# Fitting a nanobody to a Leptospira ASCH domain protein

A site that mixes oily side chains with acids and hydroxyls poses two chemical problems at once. A binder has to cover the nonpolar surface closely, and it has to supply partners for any polar groups that it cuts off from water. Here that task fell to a 119-residue nanobody, and the target was an ASCH domain-containing protein from Leptospira, possibly represented by just one of its domains.

Target sequence: MILSFRKYIQYLGPTSFKEKILAGEKIHSIRRDEKDRWRSGRKIQMAYGVRTKYYECFASPLCSGAEKIKIKWTGRDYKLPLGSIPEIFIEGKKLSYEECEELSQNDGFESFSDFCIYFDHDFEGKIIHWTEKRYSK

Starting nanobody: DVQLVESGGGLVQAGGSLRLSCAASGFTSKSGSMYWGRQAPGKGREWVSGIRGRNSYIYYADSVKGRFTISRDNAKNTLYLQMNNLKPEDTALYYCARDHPSPTSFFYWGQGTQVTVSS

The two are predicted to dock like this:
């Protein structure tokens, strides 16, 4: 299955996700997966430029599993001041601030604040793994 | 001990210019990311512009692109916002912000400087 990556994120600039994946710094990706398509043993075709003439598949690891993730901005008015901190749940367990920083860096962001610039809304999906790292165990 | 002090606000006619300054002190790094935000009367706070500390990437809100220029002087630990061709809709309290995580926010905010643009 194809997993597409952004070269650029508004307000954050270049992602360097390919370089980070190849260096072992980005070890998972967070996606919607309502049909539970990502599971252990599924081939991940990691690509830039999907459906364009600039298509590049740069890695093809096996999926090692998926963990449910929920990002919750609820319980606050969405008009709250910029830079408010959301709650993150992995398999129903609320993460500490330190665990959120770890998750963010493992997903290829420089910090949890950068992660929240991208995930600036309520989100429910999967952490798609291609290493043995887990948050719920 | 951390402090952000904004200055350079004031009253200006439409089409005019202002330069805002933000002096930072007490932070452990002089190269952290720095930002300008603003809050117009009766509205929420919004990002205006920012400079990322790691790669010096600069961004602007669409409403200010081509009119505003962000810059910083790391030696003076000071952030600037040059605002040209000002419009009445730019009237707001302008805040400087810097990465400084706490239990409730990722950012430390200054007290702000008022910009009022008359038509």
């Amino acid at each position: 299955m194809i997993l597409s990556f952004r070269k650029y994120i508004q307000y954050l600039g270049p992602t360097s996700f390919k370089e980070k994946i190849l260096a072992g710094e980005k070890i998972h990706s967070i996606r919607r997966d309502e049909k539970d398509r990502w599971r252990s043993g599924r081939k991940i075709q990691m690509a830039y430029g999907v459906r364009t003439k600039y298509y590049e598949c740069f890695a093809s690891p096996l999926c090692s599993g998926a963990e449910k993730i929920k990002i919750k901005w609820t319980g606050r008015d969405y008009k709250l001041p910029l830079g408010s901190i959301p709650e993150i749940f992995i398999e129903g367990k609320k993460l500490s601030y330190e665990e959120c920083e770890e998750l963010s860096q493992n997903d290829g962001f420089e910090s949890f604040s950068d992660f929240c610039i991208y995930f600036d809304h309520d989100f429910e999906g999967k952490i798609i793994h291609w290493t043995e790292k887990r948050y719920s165990k | 001990d951390v402090q952000l002090v904004e200055s350079g606000g004031g009253l200006v006619q439409a089409g005019g210019s202002l330069r805002l300054s933000c002096a930072a002190s007490g932070f452990t790094s002089k190269s952290g990311s720095m930002y300008w935000g603003r809050q117009a009367p009766g509205k929420g706070r919004e990002w205006v512009s920012g400079i990322r500390g790691r790669n010096s990437y600069i961004y602007y809100a669409d409403s200010v692109k081509g009119r505003f220029t962000i810059s910083r002087d790391n030696a003076k630990n000071t952030l600037y916002l040059q605002m040209n061709n000002l419009k009445p809709e730019d009237t707001a309290l302008y805040y400087c912000a810097r990465d400084h995580p706490s239990p409730t926010s990722f950012f430390y905010w200054g007290q702000g400087t008022q910009v009022t643009v008359s038509s």

All structures were computer models, and all effects on binding were predicted from them rather than measured. Residues were numbered sequentially along each chain, not by an antibody scheme. Each step made one or more swaps in the reference, meaning the best design up to that point, and was judged against it.

## The CDR2 and CDR3 loops

The binder with R52Y+P103G+F107Y was predicted to underperform the starting design. The swaps removed a positive charge from CDR2, while CDR3 lost a rigid proline and gained a hydroxyl. Neither design could be placed reliably on the target, so no contact could explain the loss.

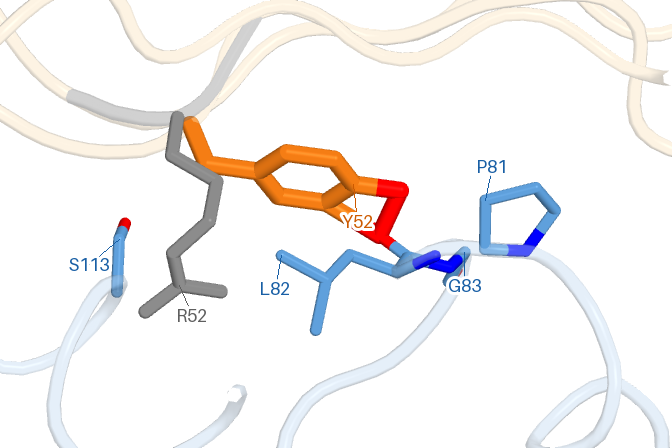
R52Y, with the old binder laid onto the new pose, the old side chain gray, the new one orange, and target Pro81, Leu82, Gly83 and Ser113 blue. In every panel, a dashed line is a polar contact in that particular model; the text counts only contacts that most of the models share.

With Y57A+P101S+S105T, binding was expected to decrease relative to the reference. This step stripped an aromatic ring from CDR2, and in CDR3 it replaced a proline and added a methyl branch. The binding geometry remained uncertain, and the swaps were dropped.

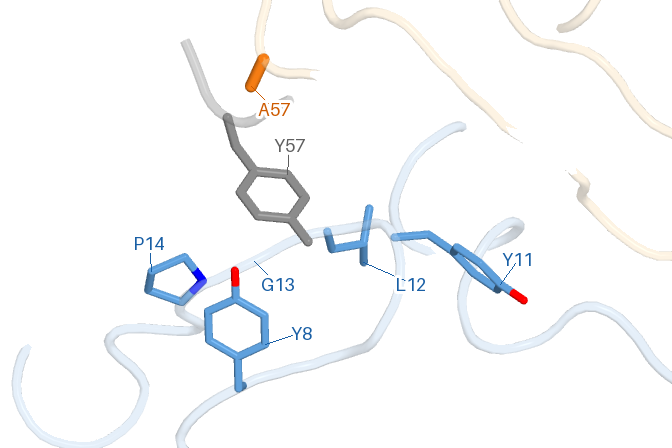
Y57A, shown with target Tyr8, Tyr11, Leu12, Gly13 and Pro14.

S102I+S105Q amounted to a predicted setback. Two small CDR3 serines gave way to larger side chains, one nonpolar and one polar. Bulk may have been unwelcome, but without a trustworthy complex that was only a guess.

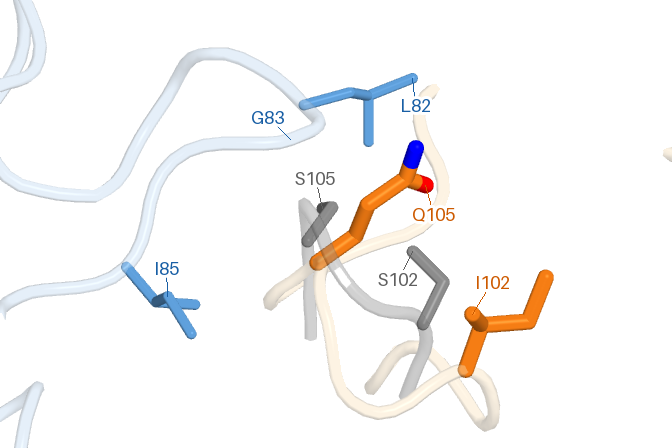
S102I and S105Q, shown with target Leu82, Gly83 and Ile85.

The T104H variant's affinity was estimated to be close to that of the reference. An imidazole in place of this CDR3 threonine left the binder's placement unresolved, and the swap was not kept.

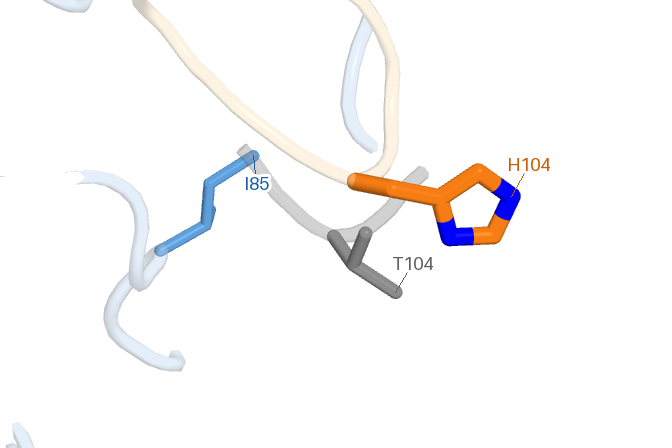
T104H, shown with target Ile85.

All told, the Y57H+T104S+F107T variant was predicted to bind more weakly. All three side chains became smaller, which reduced the surface available for packing, but again there were no dependable contacts to test that idea against. The starting design remained the reference.

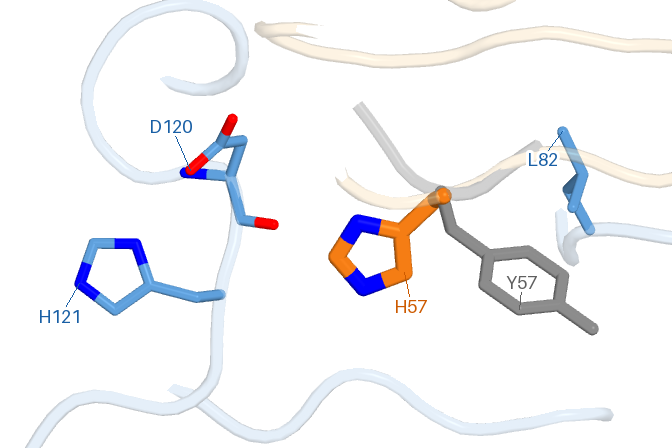
Y57H, with the old binder laid onto the new pose, shown with target Leu82, Asp120 and His121.

F106L was computed to be favorable for binding. The nanobody now took up a well-defined position, with Leu106 of CDR3 nestled against target Ile85, Phe112, Ser113 and Cys116. Leucine is hydrophobic like phenylalanine but smaller and more adaptable, so it probably fitted this largely nonpolar patch better than the rigid ring did. This variant became the reference.

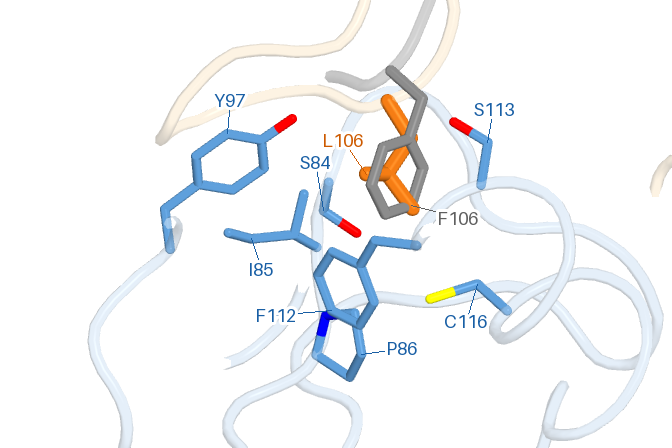
F106L, shown with target residues including Ile85, Phe112, Ser113 and Cys116.

## Around target Glu110 and Tyr97

The binder with S33N+D99N+H100R was predicted to outbind the reference. In CDR1, Ser33 had lacked a steady partner, whereas Asn33 hydrogen-bonded to target Glu110. In CDR3, Asp99 had grazed target Ser113, and Asn99 grazed Ser111 as well. Arg100 made light contact with target Tyr97 and Ser113, where His100 had made no lasting contact. Elsewhere, binder Tyr35 came to rest on target Ile117, and the backbone of binder Ser102 gained a hydrogen bond to target Tyr97.

Removing a negative charge and adding a positive one plausibly suited this acidic region, although no single swap could be credited. All three were carried forward.

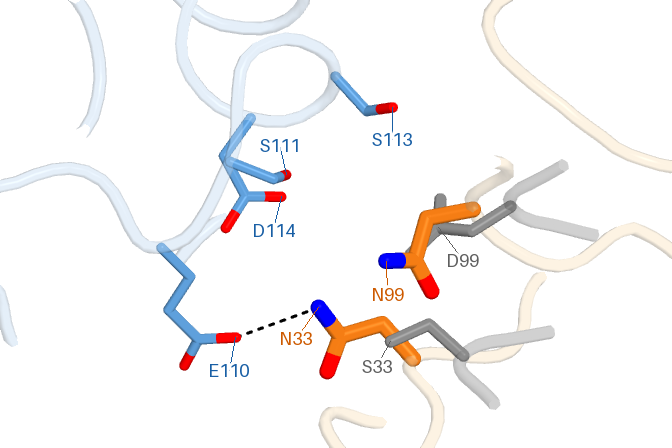
D99N and S33N, shown with target Glu110, Ser111, Ser113 and Asp114.

Once S102R was introduced, binding was expected to fall below that of the reference. The backbone hydrogen bond to target Tyr97 disappeared, leaving only a glancing contact. A side chain can influence a bond that it does not itself make, and the long arginine may have shifted the loop. Ser102 stayed.

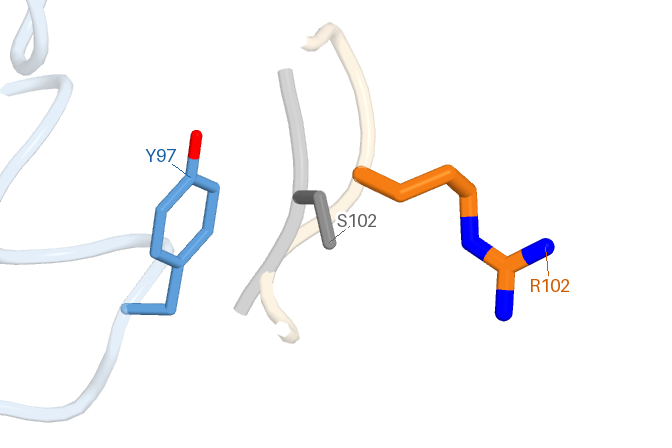
S102R, shown with target Tyr97.

## CDR2 and the target loop around Tyr11

I58T came out as a neutral change in the prediction. Neither isoleucine nor threonine at this CDR2 position had a steady contact with the target. The neighboring binder Tyr57 lost its packing against target Leu12 at no evident cost, and the reference was unchanged.

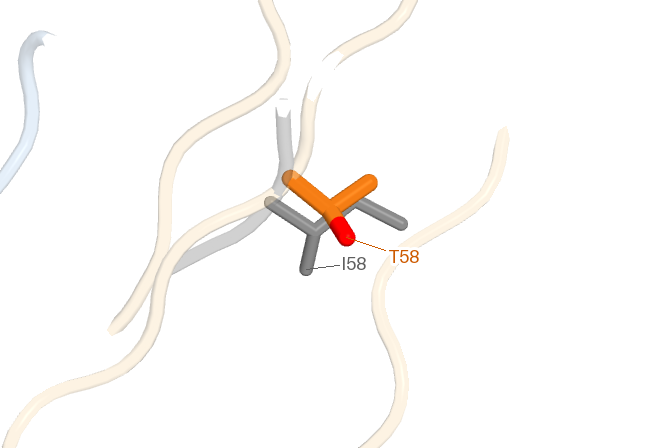
I58T, with no target residue close enough to be drawn.

The Y59N variant's affinity was estimated to be about that of the reference. Binder Tyr59 had lain against target Tyr11, and Asn59 kept that contact while adding a hydrogen bond to the same residue's backbone. The new bond may have made up for the lost ring. With no net gain, Tyr59 was retained.

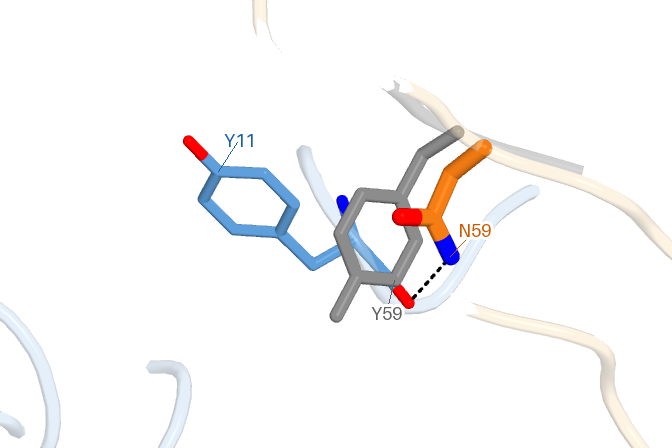
Y59N, shown with target Tyr11.

## Around target Ser113 and Ile85

Overall, the N55V+P101Y variant was predicted to bind more strongly. In CDR2, Asn55 had brushed target Pro14, and Val55 had no steady partner. In CDR3, Pro101 had only skimmed target Tyr97 and Glu101, whereas Tyr101 packed against target Ser111. Binder Asn99 also gained hydrogen bonds to target Ser113 and Asp114.

The contacts suggested that exchanging proline for a broad aromatic side chain let CDR3 settle more closely, but the two swaps were never separated. Both entered the reference.

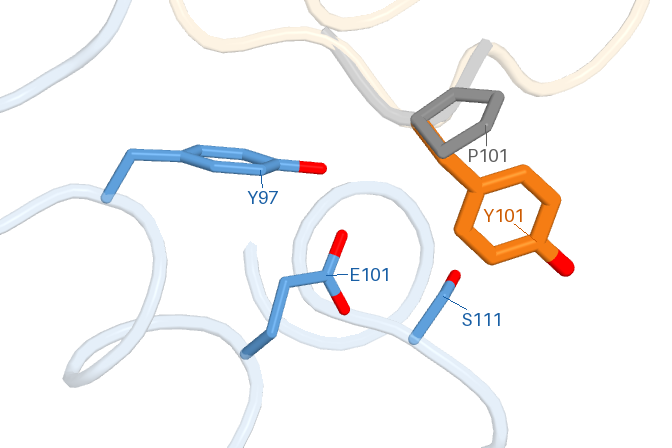
P101Y, shown with target Tyr97, Glu101 and Ser111.

The binder with R54K+S56G+T104E matched the reference in predicted binding. Its positions 54 and 56 had no stable target contacts before or after, and Glu104, like Thr104, merely grazed target Ile85. These positions seemed too peripheral to matter much, and the swaps were set aside.

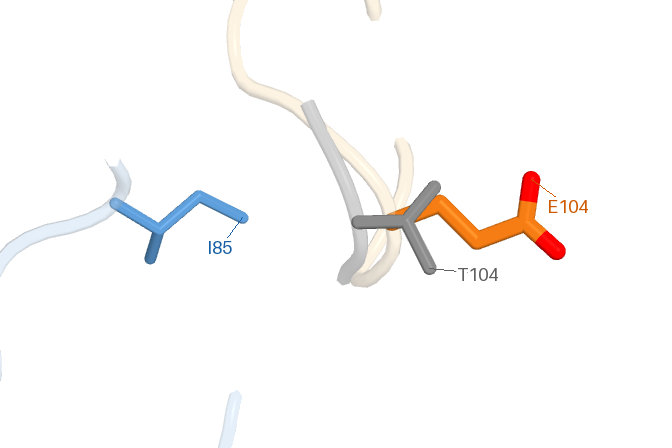
T104E, shown with target Ile85.

With N99I, binding was expected to decrease. Isoleucine packed against target Ser113, but its side chain could not reproduce the amide's hydrogen bonds to Ser113 and Asp114. Binder Asn33 also lost its bond to target Glu110, and binder Phe107 lost its packing against Ser113. New backbone hydrogen bonds from binder Arg100 and Leu106 to that serine apparently did not compensate. This polar spot seemed to need a polar partner, and Asn99 stayed.

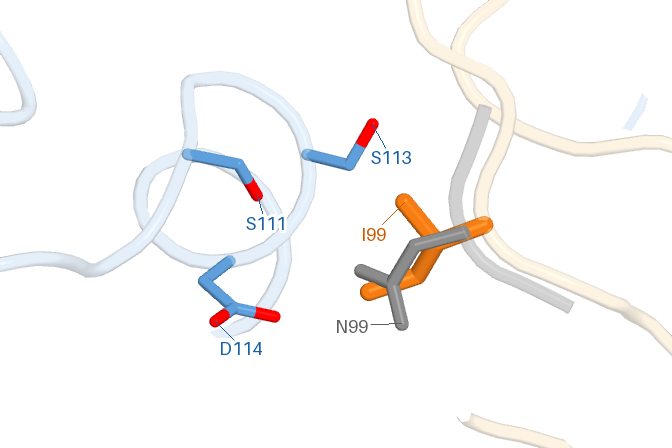
N99I, shown with target Ser111, Ser113 and Asp114.

S105A was a predicted improvement. Serine and alanine both made only marginal contact with target Ile85, so the contacts did not explain the gain. Shedding a hydroxyl beside a nonpolar residue may have lowered the cost of displacing water, or alanine may have steadied the loop. Ala105 joined the reference.

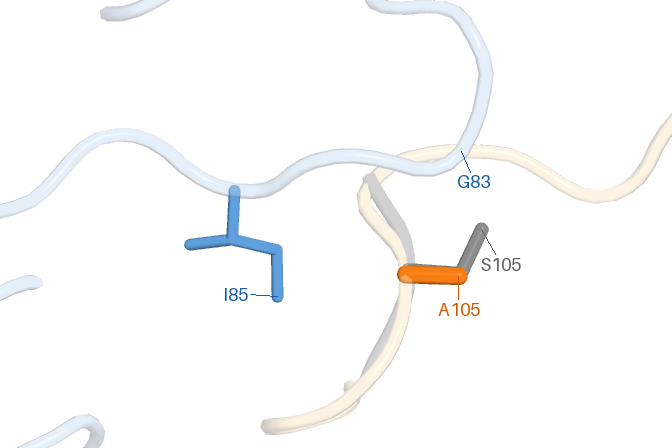
S105A, shown with target Gly83 and Ile85.

The S102D variant's estimated affinity was level with that of the reference. Asp102 preserved the backbone hydrogen bond to target Tyr97, and binder Leu106 picked up contact with target Pro86. Set beside the arginine result, this suggested that keeping the backbone bond mattered more than keeping serine itself. The swap was not adopted.

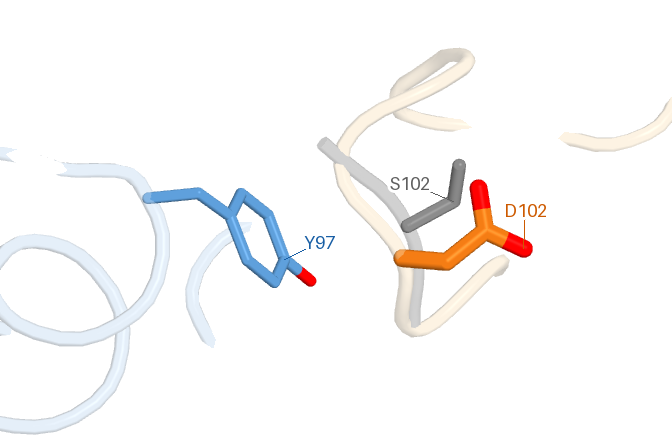
S102D, shown with target Tyr97.

## The binder's tyrosines and Leu106

On the whole, the Y59Q variant was predicted to bind far more weakly. Binder Tyr59 had rested on target Tyr11, but with glutamine the nanobody could no longer be positioned with confidence. Loss of the ring could not be the whole reason, because asparagine had been tolerated, albeit in an earlier reference. Glutamine's extra methylene may have misplaced its amide, though no reliable contacts were available to show it. Tyr59 stayed.

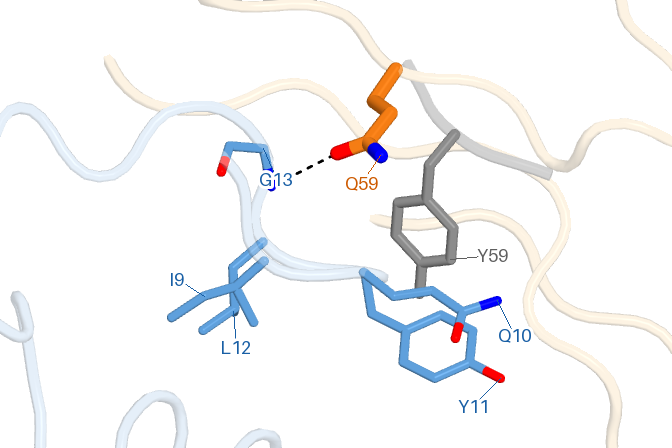
Y59Q, shown with target Ile9, Gln10, Tyr11, Leu12 and Gly13.

Y35M was computed to be neutral for binding. Tyr35 of CDR1 had packed against target Ile117, which Met35 only just reached. Close aromatic packing therefore seemed dispensable here, but methionine offered no advantage and was not kept.

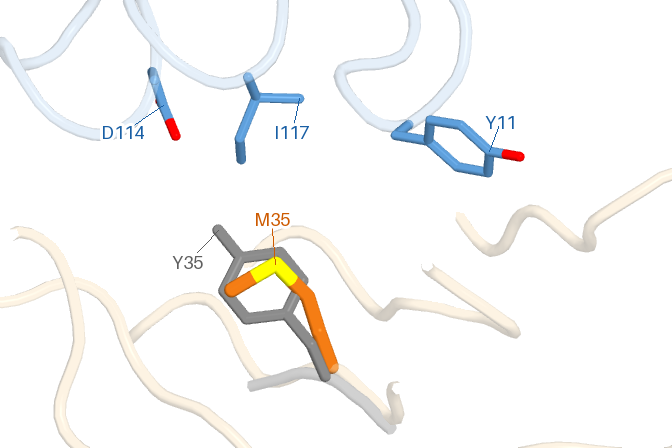
Y35M, shown with target Tyr11, Asp114 and Ile117.

The binder with Y101R+L106W was predicted to underperform the reference by a wide margin. Binder Tyr101 had lain on target Ser111, and binder Leu106 had been surrounded by target Trp73, Pro81, Ile85, Phe112, Ser113 and Cys116. After the swaps, no dependable binding geometry remained. Tryptophan was plausibly too large for that pocket, in keeping with the earlier preference for leucine over phenylalanine, but Arg101 could also have contributed. Both swaps were discarded.

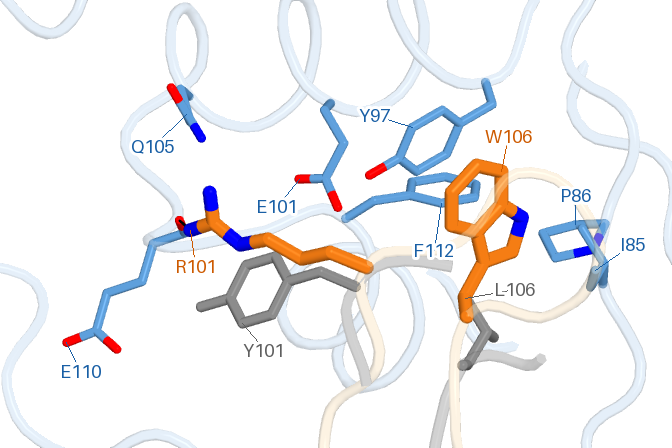
L106W and Y101R, shown with target residues including Ile85, Pro86, Tyr97, Glu101 and Phe112.

## The interface as a whole

The best design was the reference established by S105A. It carried S33N+N55V+D99N+H100R+P101Y+S105A+F106L, had a confidently modelled interface, and was predicted to bind far better than the starting nanobody.

Its sequence: DVQLVESGGGLVQAGGSLRLSCAASGFTSKSGNMYWGRQAPGKGREWVSGIRGRVSYIYYADSVKGRFTISRDNAKNTLYLQMNNLKPEDTALYYCARNRYSPTALFYWGQGTQVTVSS

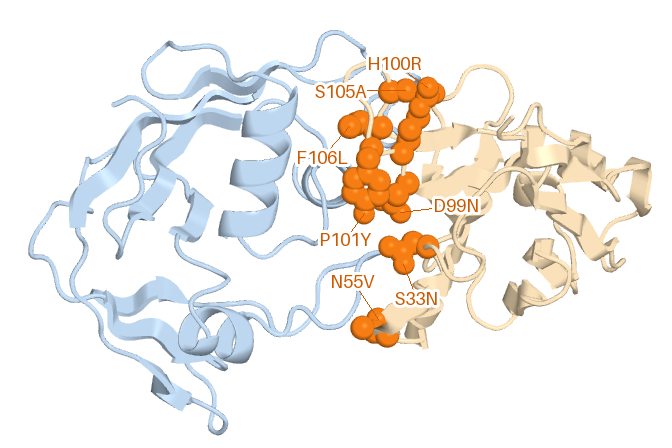
The whole final complex, with the target pale blue, the binder pale orange, and the side chains that differ from the start as orange spheres.

The predictions favored a medium-sized aliphatic anchor, leucine at binder position 106, in the pocket lined by target Trp73, Ile85 and Phe112. They also favored a small alanine next to it at 105. Binder Phe107 extended the nonpolar contact over target Pro81 and Ile117, and framework residues Arg45, Trp47 and Trp109 gathered around target Leu80.

Along the target's polar stretch from Glu110 to Asp114, the predictions favored hydrogen-bonding partners, most clearly asparagine at binder position 99. In the final model, binder Asn33 bonded to target Glu110, binder Arg52 formed salt bridges with both of those acids, and binder Tyr101 covered target Ser111, although none of these three was tested alone. Binder position 102 did best with a short polar side chain, serine or aspartate, that preserved the backbone bond to target Tyr97. On the target loop from Tyr11 to Pro14, binder Tyr57 supplied a broad aromatic face, and either tyrosine or asparagine served at 59.

The swaps to avoid, by these predictions, were a bulky aromatic at 106, isoleucine at 99, arginine at 102 and glutamine at 59.